Side-chain changes in a minibinder for a putative pterin-4-alpha-carbinolamine dehydratase

The target is the putative pterin-4-alpha-carbinolamine dehydratase of Dechloromonas aromatica.

Target sequence: MATSCNLADRQCTPCEGGIAPLENSVAAVMLDTLPGWTLDGQRLDKTYVFRNHYEAMAFVNAIAWVSHRENHHPELIVGYKDVRVRYWTHAIGGLSENDFICAAKLEKLLEI

Starting binder sequence: DGPLIIINLSTEESRRRFEFFIRIAAGDEALFRALYPDLSDEERRESMEFSRRLAKKALEMFQ

Folding the sequences together gives this model.
Amino acid sequence: MATSCNLADRQCTPCEGGIAPLENSVAAVMLDTLPGWTLDGQRLDKTYVFRNHYEAMAFVNAIAWVSHRENHHPELIVGYKDVRVRYWTHAIGGLSENDFICAAKLEKLLEI
Amino acid sequence: DGPLIIINLSTEESRRRFEFFIRIAAGDEALFRALYPDLSDEERRESMEFSRRLAKKALEMFQ
């Protein structure tokens, strides 16, 4: 059951086409575990704010590592001191568990 | 006002960015000063420590 594990400890799996996006009720339960994340259409969305541009870019580069290791990639909209992160699963045109797993890993990155 | 850049990470770009990040986070103060000359000494030290902790955390999460 998908109810017992911490999302940040899970691993993304390949998400091939032909699978429906997560039902809204399932996505809502997962979203409740992710502080500051919202749904913007069929995309999982959060904007992070940092003290300076150096720290914002450090976060971008740490996100790059998560993306590399999980083979699941966000869209990043990088401002001067902020980074907007958007996750969605292109192959299915909506949200998959991978989107929530990766968002949780970003939250775990900042537990420093 | 708007975004400075929009990044759609690829696997290769993600790897290159992280390799560069690790080198900076390893504490090359001269490189940091060259890249961000406008930070005060206090801001520099705090941001270098932030980057070091972030890189360490990222590596630990996938061991």
């Amino acid at each position: 059951m998908a109810t017992s594990c911490n999302l940040a400890d899970r691993q993304c799996t390949p998400c091939e086409g032909g699978i429906a996006p997560l039902e809204n009720s399932v996505a809502a339960v997962m979203l409740d575990t992710l502080p500051g994340w919202t749904l913007d259409g069929q995309r999982l969305d959060k904007t992070y704010v940092f003290r300076n541009h150096y720290e914002a870019m450090a976060f971008v580069n740490a996100i790059a590592w998560v993306s590399h290791r999980e083979n699941h990639h966000p869209e990043l909209i990088v401002g001067y001191k902020d980074v907007r992160v958007r996750y969605w699963t292109h192959a299915i045109g909506g949200l998959s568990e991978n989107d929530f797993i990766c968002a949780a890993k970003l939250e775990k990155l900042l537990e420093i | 006002d708007g975004p400075l850049i929009i990044i759609n990470l690829s696997t290769e770009e993600s790897r290159r960015r992280f390799e560069f990040f690790i080198r900076i986070a390893a504490g090359d103060e001269a490189l940091f000063r060259a890249l961000y000359p406008d930070l005060s000494d206090e801001e520099r030290r705090e941001s270098m420590e932030f980057s070091r902790r972030l890189a360490k955390k990222a590596l630990e999460m996938f061991q």

All structures and outcomes here are computed predictions, and nothing was measured.

Q: What do the binder substitutions N8K+Y36W do?

A: Predicted binding is about the same, so the starting design remains the current lead. In a binder loop, the larger W36 keeps the tyrosine's contact with target Y54 and also reaches target H53 and M57. K8, on the binder's strand, settles against target E75, but nearby contacts are lost.

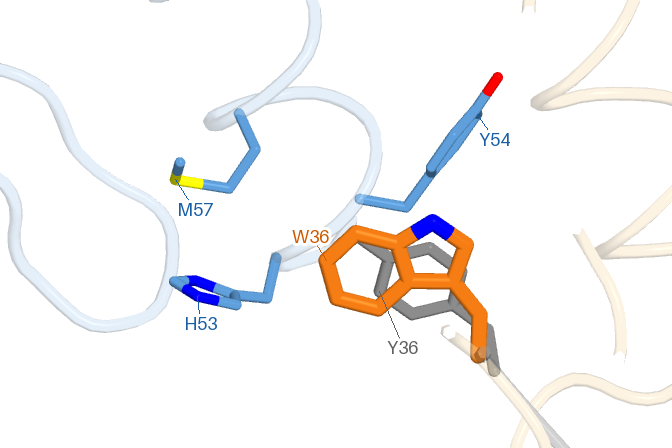
Y36W beside target H53, Y54 and M57, with the old side chain gray, the new one orange and target residues blue. Each close-up shows one of several predicted models, with close polar atoms joined by dashes; a bond that most other predictions lack is treated as absent in the text.

Q: How does I7M+R17E+M61I compare?

A: It ranks level with the current lead and is set aside. M7 adds target V60 and keeps the strand's hydrogen bond to target L76, which runs between backbones. In the binder's first helix, E17 gives up target A64, while I61 in the third touches the same residues as methionine did.

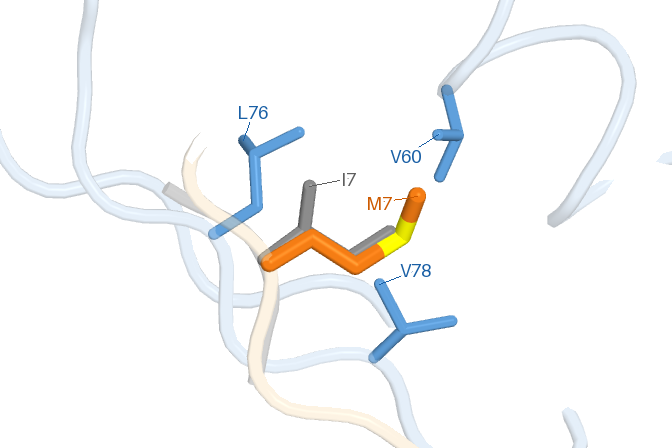
I7M with target V60, L76 and V78.

Q: What happens with R53L+M61Q?

A: Expected affinity hardly moves, and neither third-helix substitution is kept. L53 still rests on target I112, but its side chain cannot hydrogen-bond to that residue's backbone as arginine did. Q61 trades packing against target K108 and L109 for a hydrogen bond to the backbone of target K105.

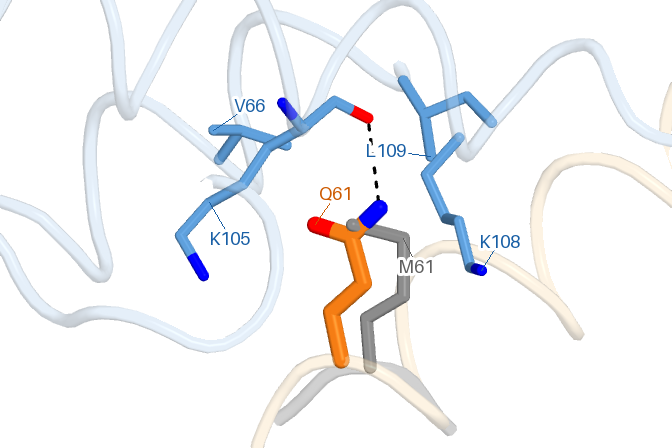
M61Q with target V66, K105, K108 and L109.

Q: How does I5R+F18M+S47A fare?

A: This mutant is predicted to improve binding greatly and becomes the current lead. R5 keeps the strand's backbone bond to target V78 but no longer packs against it. In the first helix, flexible M18 lies against target W65 and H68, where phenylalanine met A62 and W65. In the third, A47 sheds serine's hydrogen bonds to target N52 and E55. Such bonds may be worth little where water can replace them, but the contacts do not reveal which substitution drives the gain.

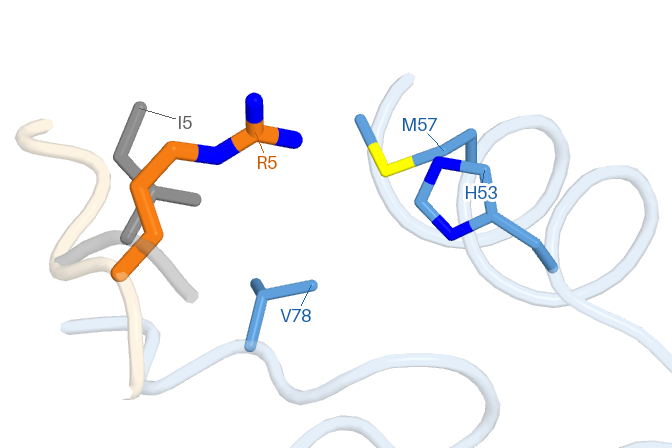
I5R with target H53, M57 and V78.

Q: What is the effect of R5I+I22L?

A: It ranks worse, so the binder keeps R5 and I22. The strand's backbone bond to target V78 survives, as does the contact between first-helix position 22 and target W65. Elsewhere, binder F21 loses target A58 and binder L54 loses target L109. Either substitution could be responsible.

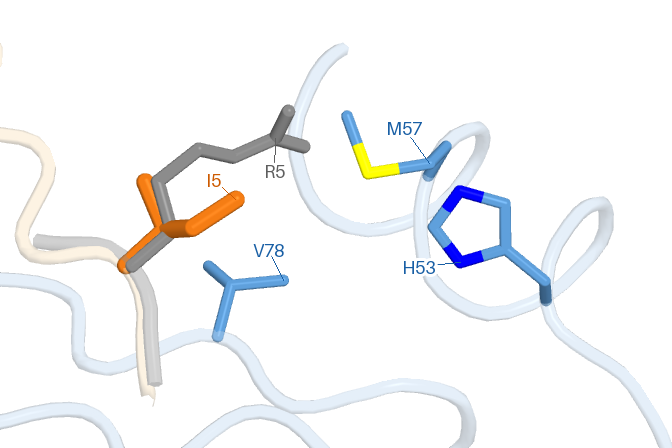
R5I with target H53, M57 and V78.

Q: What about R53V+F62H?

A: This is a far poorer predicted binder and is dropped. Near the binder's C-terminus, H62 hydrogen-bonds to target E70 and touches W65, but loses target K105 and the backbone bond to target R69. V53 loses the hydrogen bond to target I112. Since R53L gave up that bond in a neutral mutant, replacing phenylalanine with a smaller, more polar ring is the likelier cause.

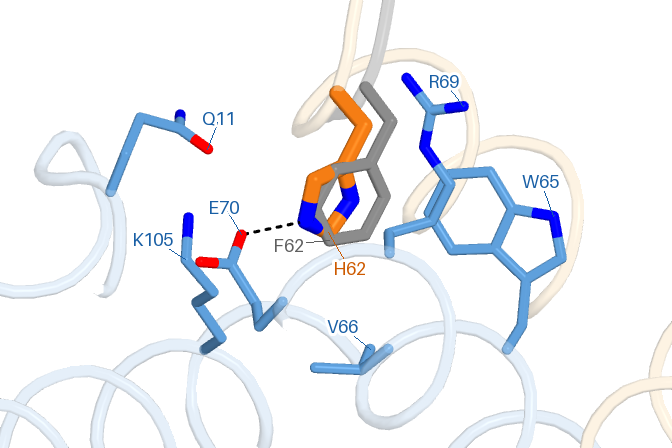
F62H with target Q11, W65, V66, R69, E70 and K105.

Q: Where does R16Y+I22L rank?

A: It ranks worse, and the current lead stands. First-helix position 16 has no stable target contact with either side chain, and L22 still meets target W65. With I22L now in two poorer mutants, isoleucine's branching may fit better here, though the direct contacts do not show why.

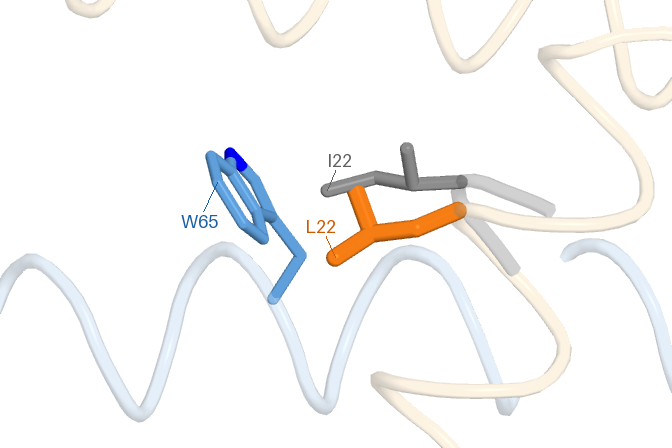
I22L with target W65.

Q: What does L4M+L54K change?

A: Little changes in predicted binding, and neither is retained. In the loop before the binder's strand, M4 extends from target I77 to V78 and G79. In the third helix, K54 exchanges nonpolar contacts with target A58, A62, L109 and I112 for a hydrogen bond to the L109 backbone. The contacts do not explain why so much packing can go without an apparent cost.

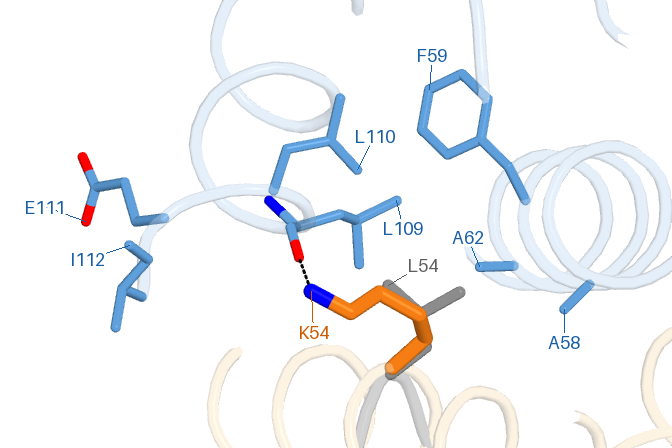
L54K with target A58, F59, A62, L109, L110, E111 and I112.

Q: And L4M+S10Y+T11L?

A: It ranks about the same and is not kept. M4 again spreads along the target's strand, and loop residue Y10 lies against target H73. L11 finds no steady partner, while binder S14 loses target A64 and H68, so gains and losses may cancel.

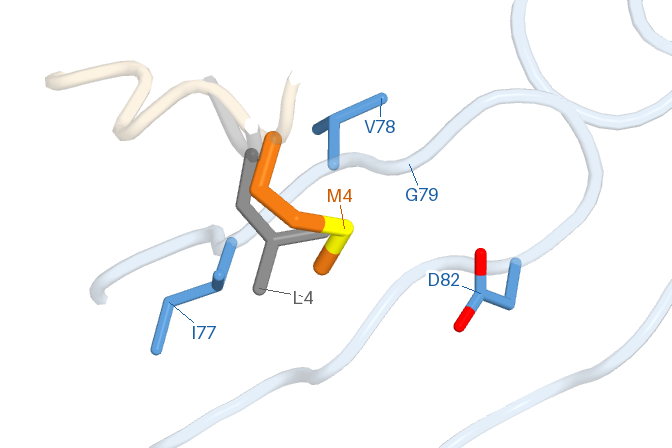
L4M with target I77, V78, G79 and D82.

Q: What comes of I6V+L39A?

A: The pair is expected to enhance affinity and joins the current lead. On the strand, V6 packs against target E75, which isoleucine only grazed. Loop residue A39 keeps its contact with target Y54 and adds a backbone hydrogen bond to it, as binder F32 and E43 also close in. A smaller side chain may let this region settle, but neither substitution is tested alone.

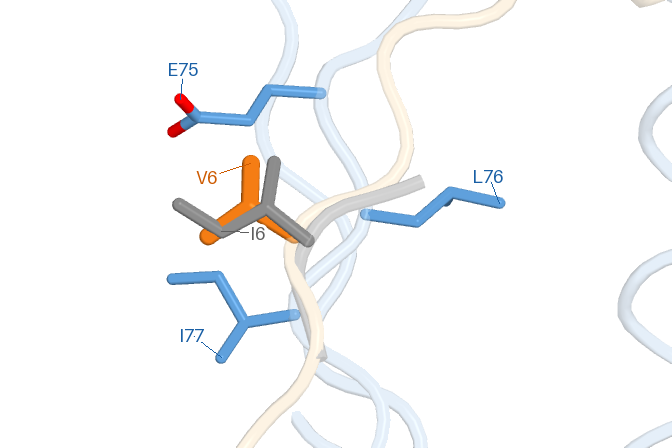
I6V with target E75, L76 and I77.

Q: How does T11K+A39L+K57R perform?

A: Predicted binding holds steady, leaving the current lead in place. K11 only brushes the target, and third-helix R57 gains a hydrogen bond to the backbone of target E111. L39 loses the bond to target Y54, so either alanine there is dispensable or the other changes compensate.

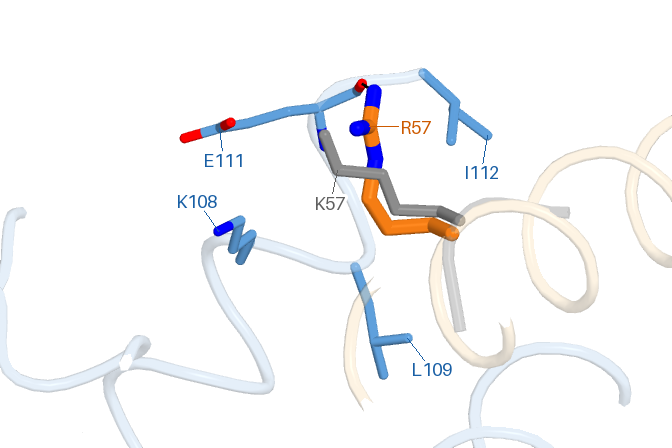
K57R with target K108, L109, E111 and I112.

Q: What does F21L+A47S do?

A: It makes no clear difference to expected affinity and is set aside. In the first helix, L21 reaches target N61, A62 and W65 just as phenylalanine did. S47 regains its hydrogen bond to target N52, while binder V6 and L9 lose contacts.

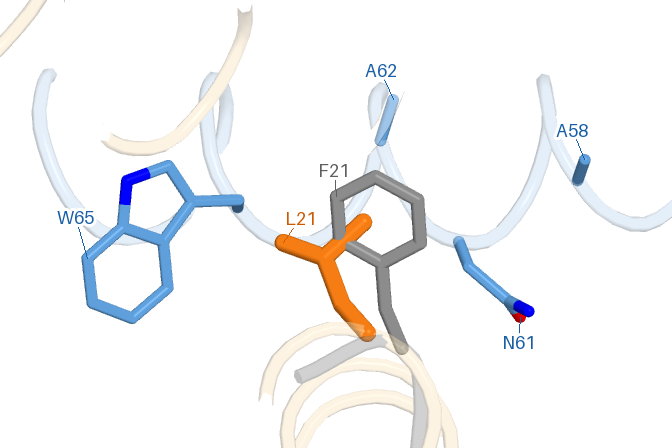
F21L with target A58, N61, A62 and W65.

Q: What does F21L+D38E do?

A: It is a better predicted binder and takes over as the current lead. L21 again keeps its partners. Loop residue E38, one carbon longer than aspartate, hydrogen-bonds to target Y54 and packs against it, where D38 scarcely reached. That reach may explain the gain, although L21 could also help, with its benefit masked by S47 in the previous mutant.

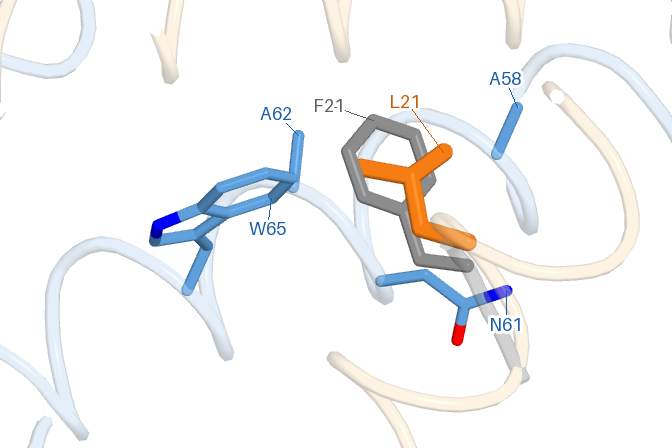
F21L beside target A58, N61, A62 and W65.

Q: How does L4E+R15K+F20R compare?

A: The ranking is essentially unchanged, and none is adopted. E4 still touches target I77 but brings a negative charge near target D82. In the first helix, K15 preserves the contact with target H68, and position 20 stays at the fringe of target N61.

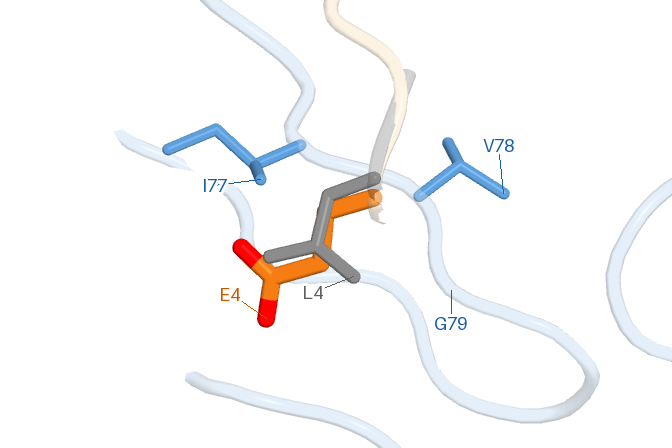
L4E with target I77, V78 and G79.

Q: What happens with I7W+A58W?

A: Expected affinity stays similar, so the current lead remains. W7 adds target V60 and retains the backbone bond to target L76. In the third helix, W58 reaches beyond target W65 to R69 and L109. Both sites seem to accept bulk, though binder L9 and S14 lose some packing.

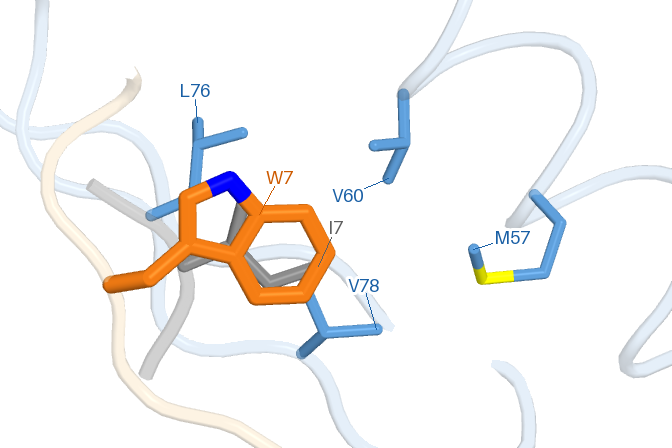
I7W with target M57, V60, L76 and V78.

Q: And with F50L+A58L?

A: This mutant ranks alongside the current lead and is not carried forward. In the third helix, L50 keeps target F50, E55 and A58 but loses I112. Binder L58 adds target A62 and L109, while binder F62 loses target W65 and K105, suggesting that packing is merely redistributed.

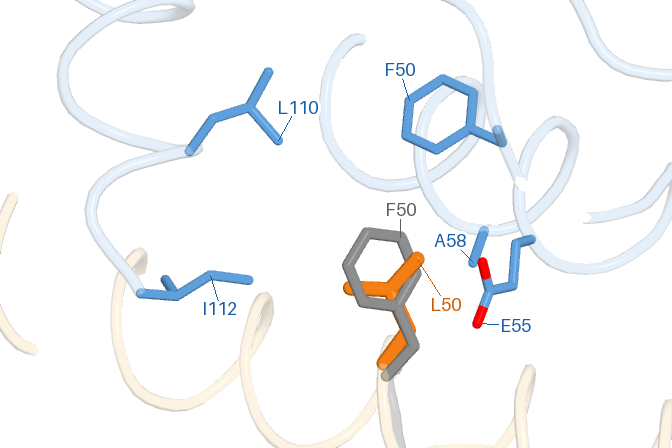
Binder F50L with target F50, E55, A58, L110 and I112.

Q: What is the effect of I22L+K57R?

A: It is predicted to impair binding slightly and is dropped. R57 forms a salt bridge with target E111 and a hydrogen bond to the backbone of target K108, while L22 stays on target W65. K57R appeared earlier in a neutral mutant, whereas every mutant with I22L ranks lower, making leucine the stronger suspect.

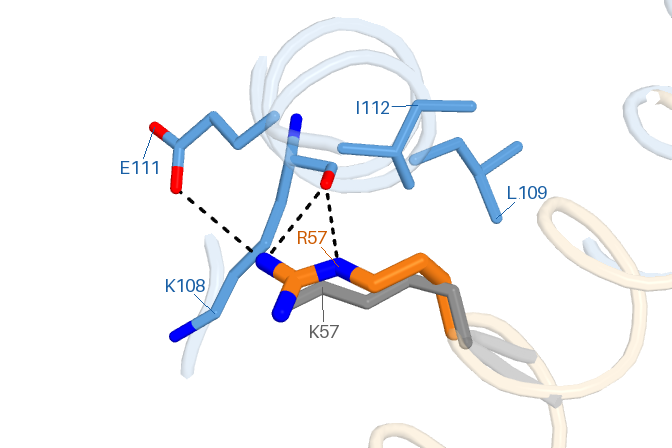
K57R beside target K108, L109, E111 and I112.

The best design overall carries I5R+I6V+F18M+F21L+D38E+L39A+S47A. It ranks far better than the start, and its interface is predicted with confidence.

Final binder sequence: DGPLRVINLSTEESRRRMEFLIRIAAGDEALFRALYPEASDEERREAMEFSRRLAKKALEMFQ

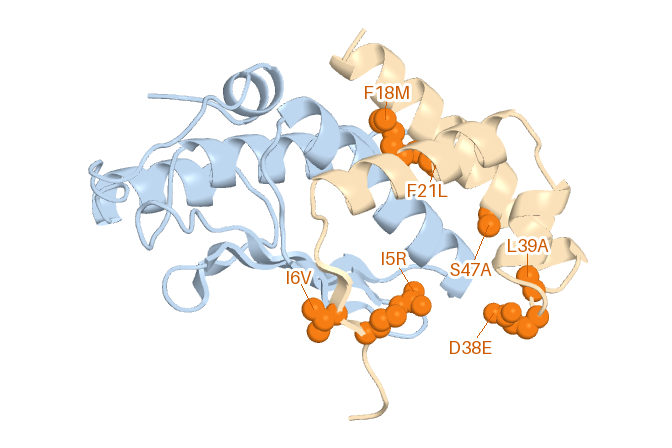
The final complex, with the target pale blue, the binder pale orange and side chains that differ from the start as orange spheres.

For this target, the predictions favor a binder strand whose positions 5 and 7 pair with the backbone of target V78 and L76, followed by a nonpolar L9. They favor hydrophobic side chains around target W65, supplied by binder M18, L21, I22, L59 and F62, while binder F50 and L54 cover target A58 and I112. Target Y54 is surrounded by the binder's aromatic F32 and Y36, small A39 and A47, and hydrogen-bonding E38. The gains come in groups, best kept together: R5 with M18 and A47, V6 with A39, and L21 with E38.

The predictions argue against leucine at binder position 22 and against R53V+F62H, probably because of the histidine. Extra bulk at binder positions 7, 36 and 58 adds contacts but brings no predicted advantage in the combinations tried.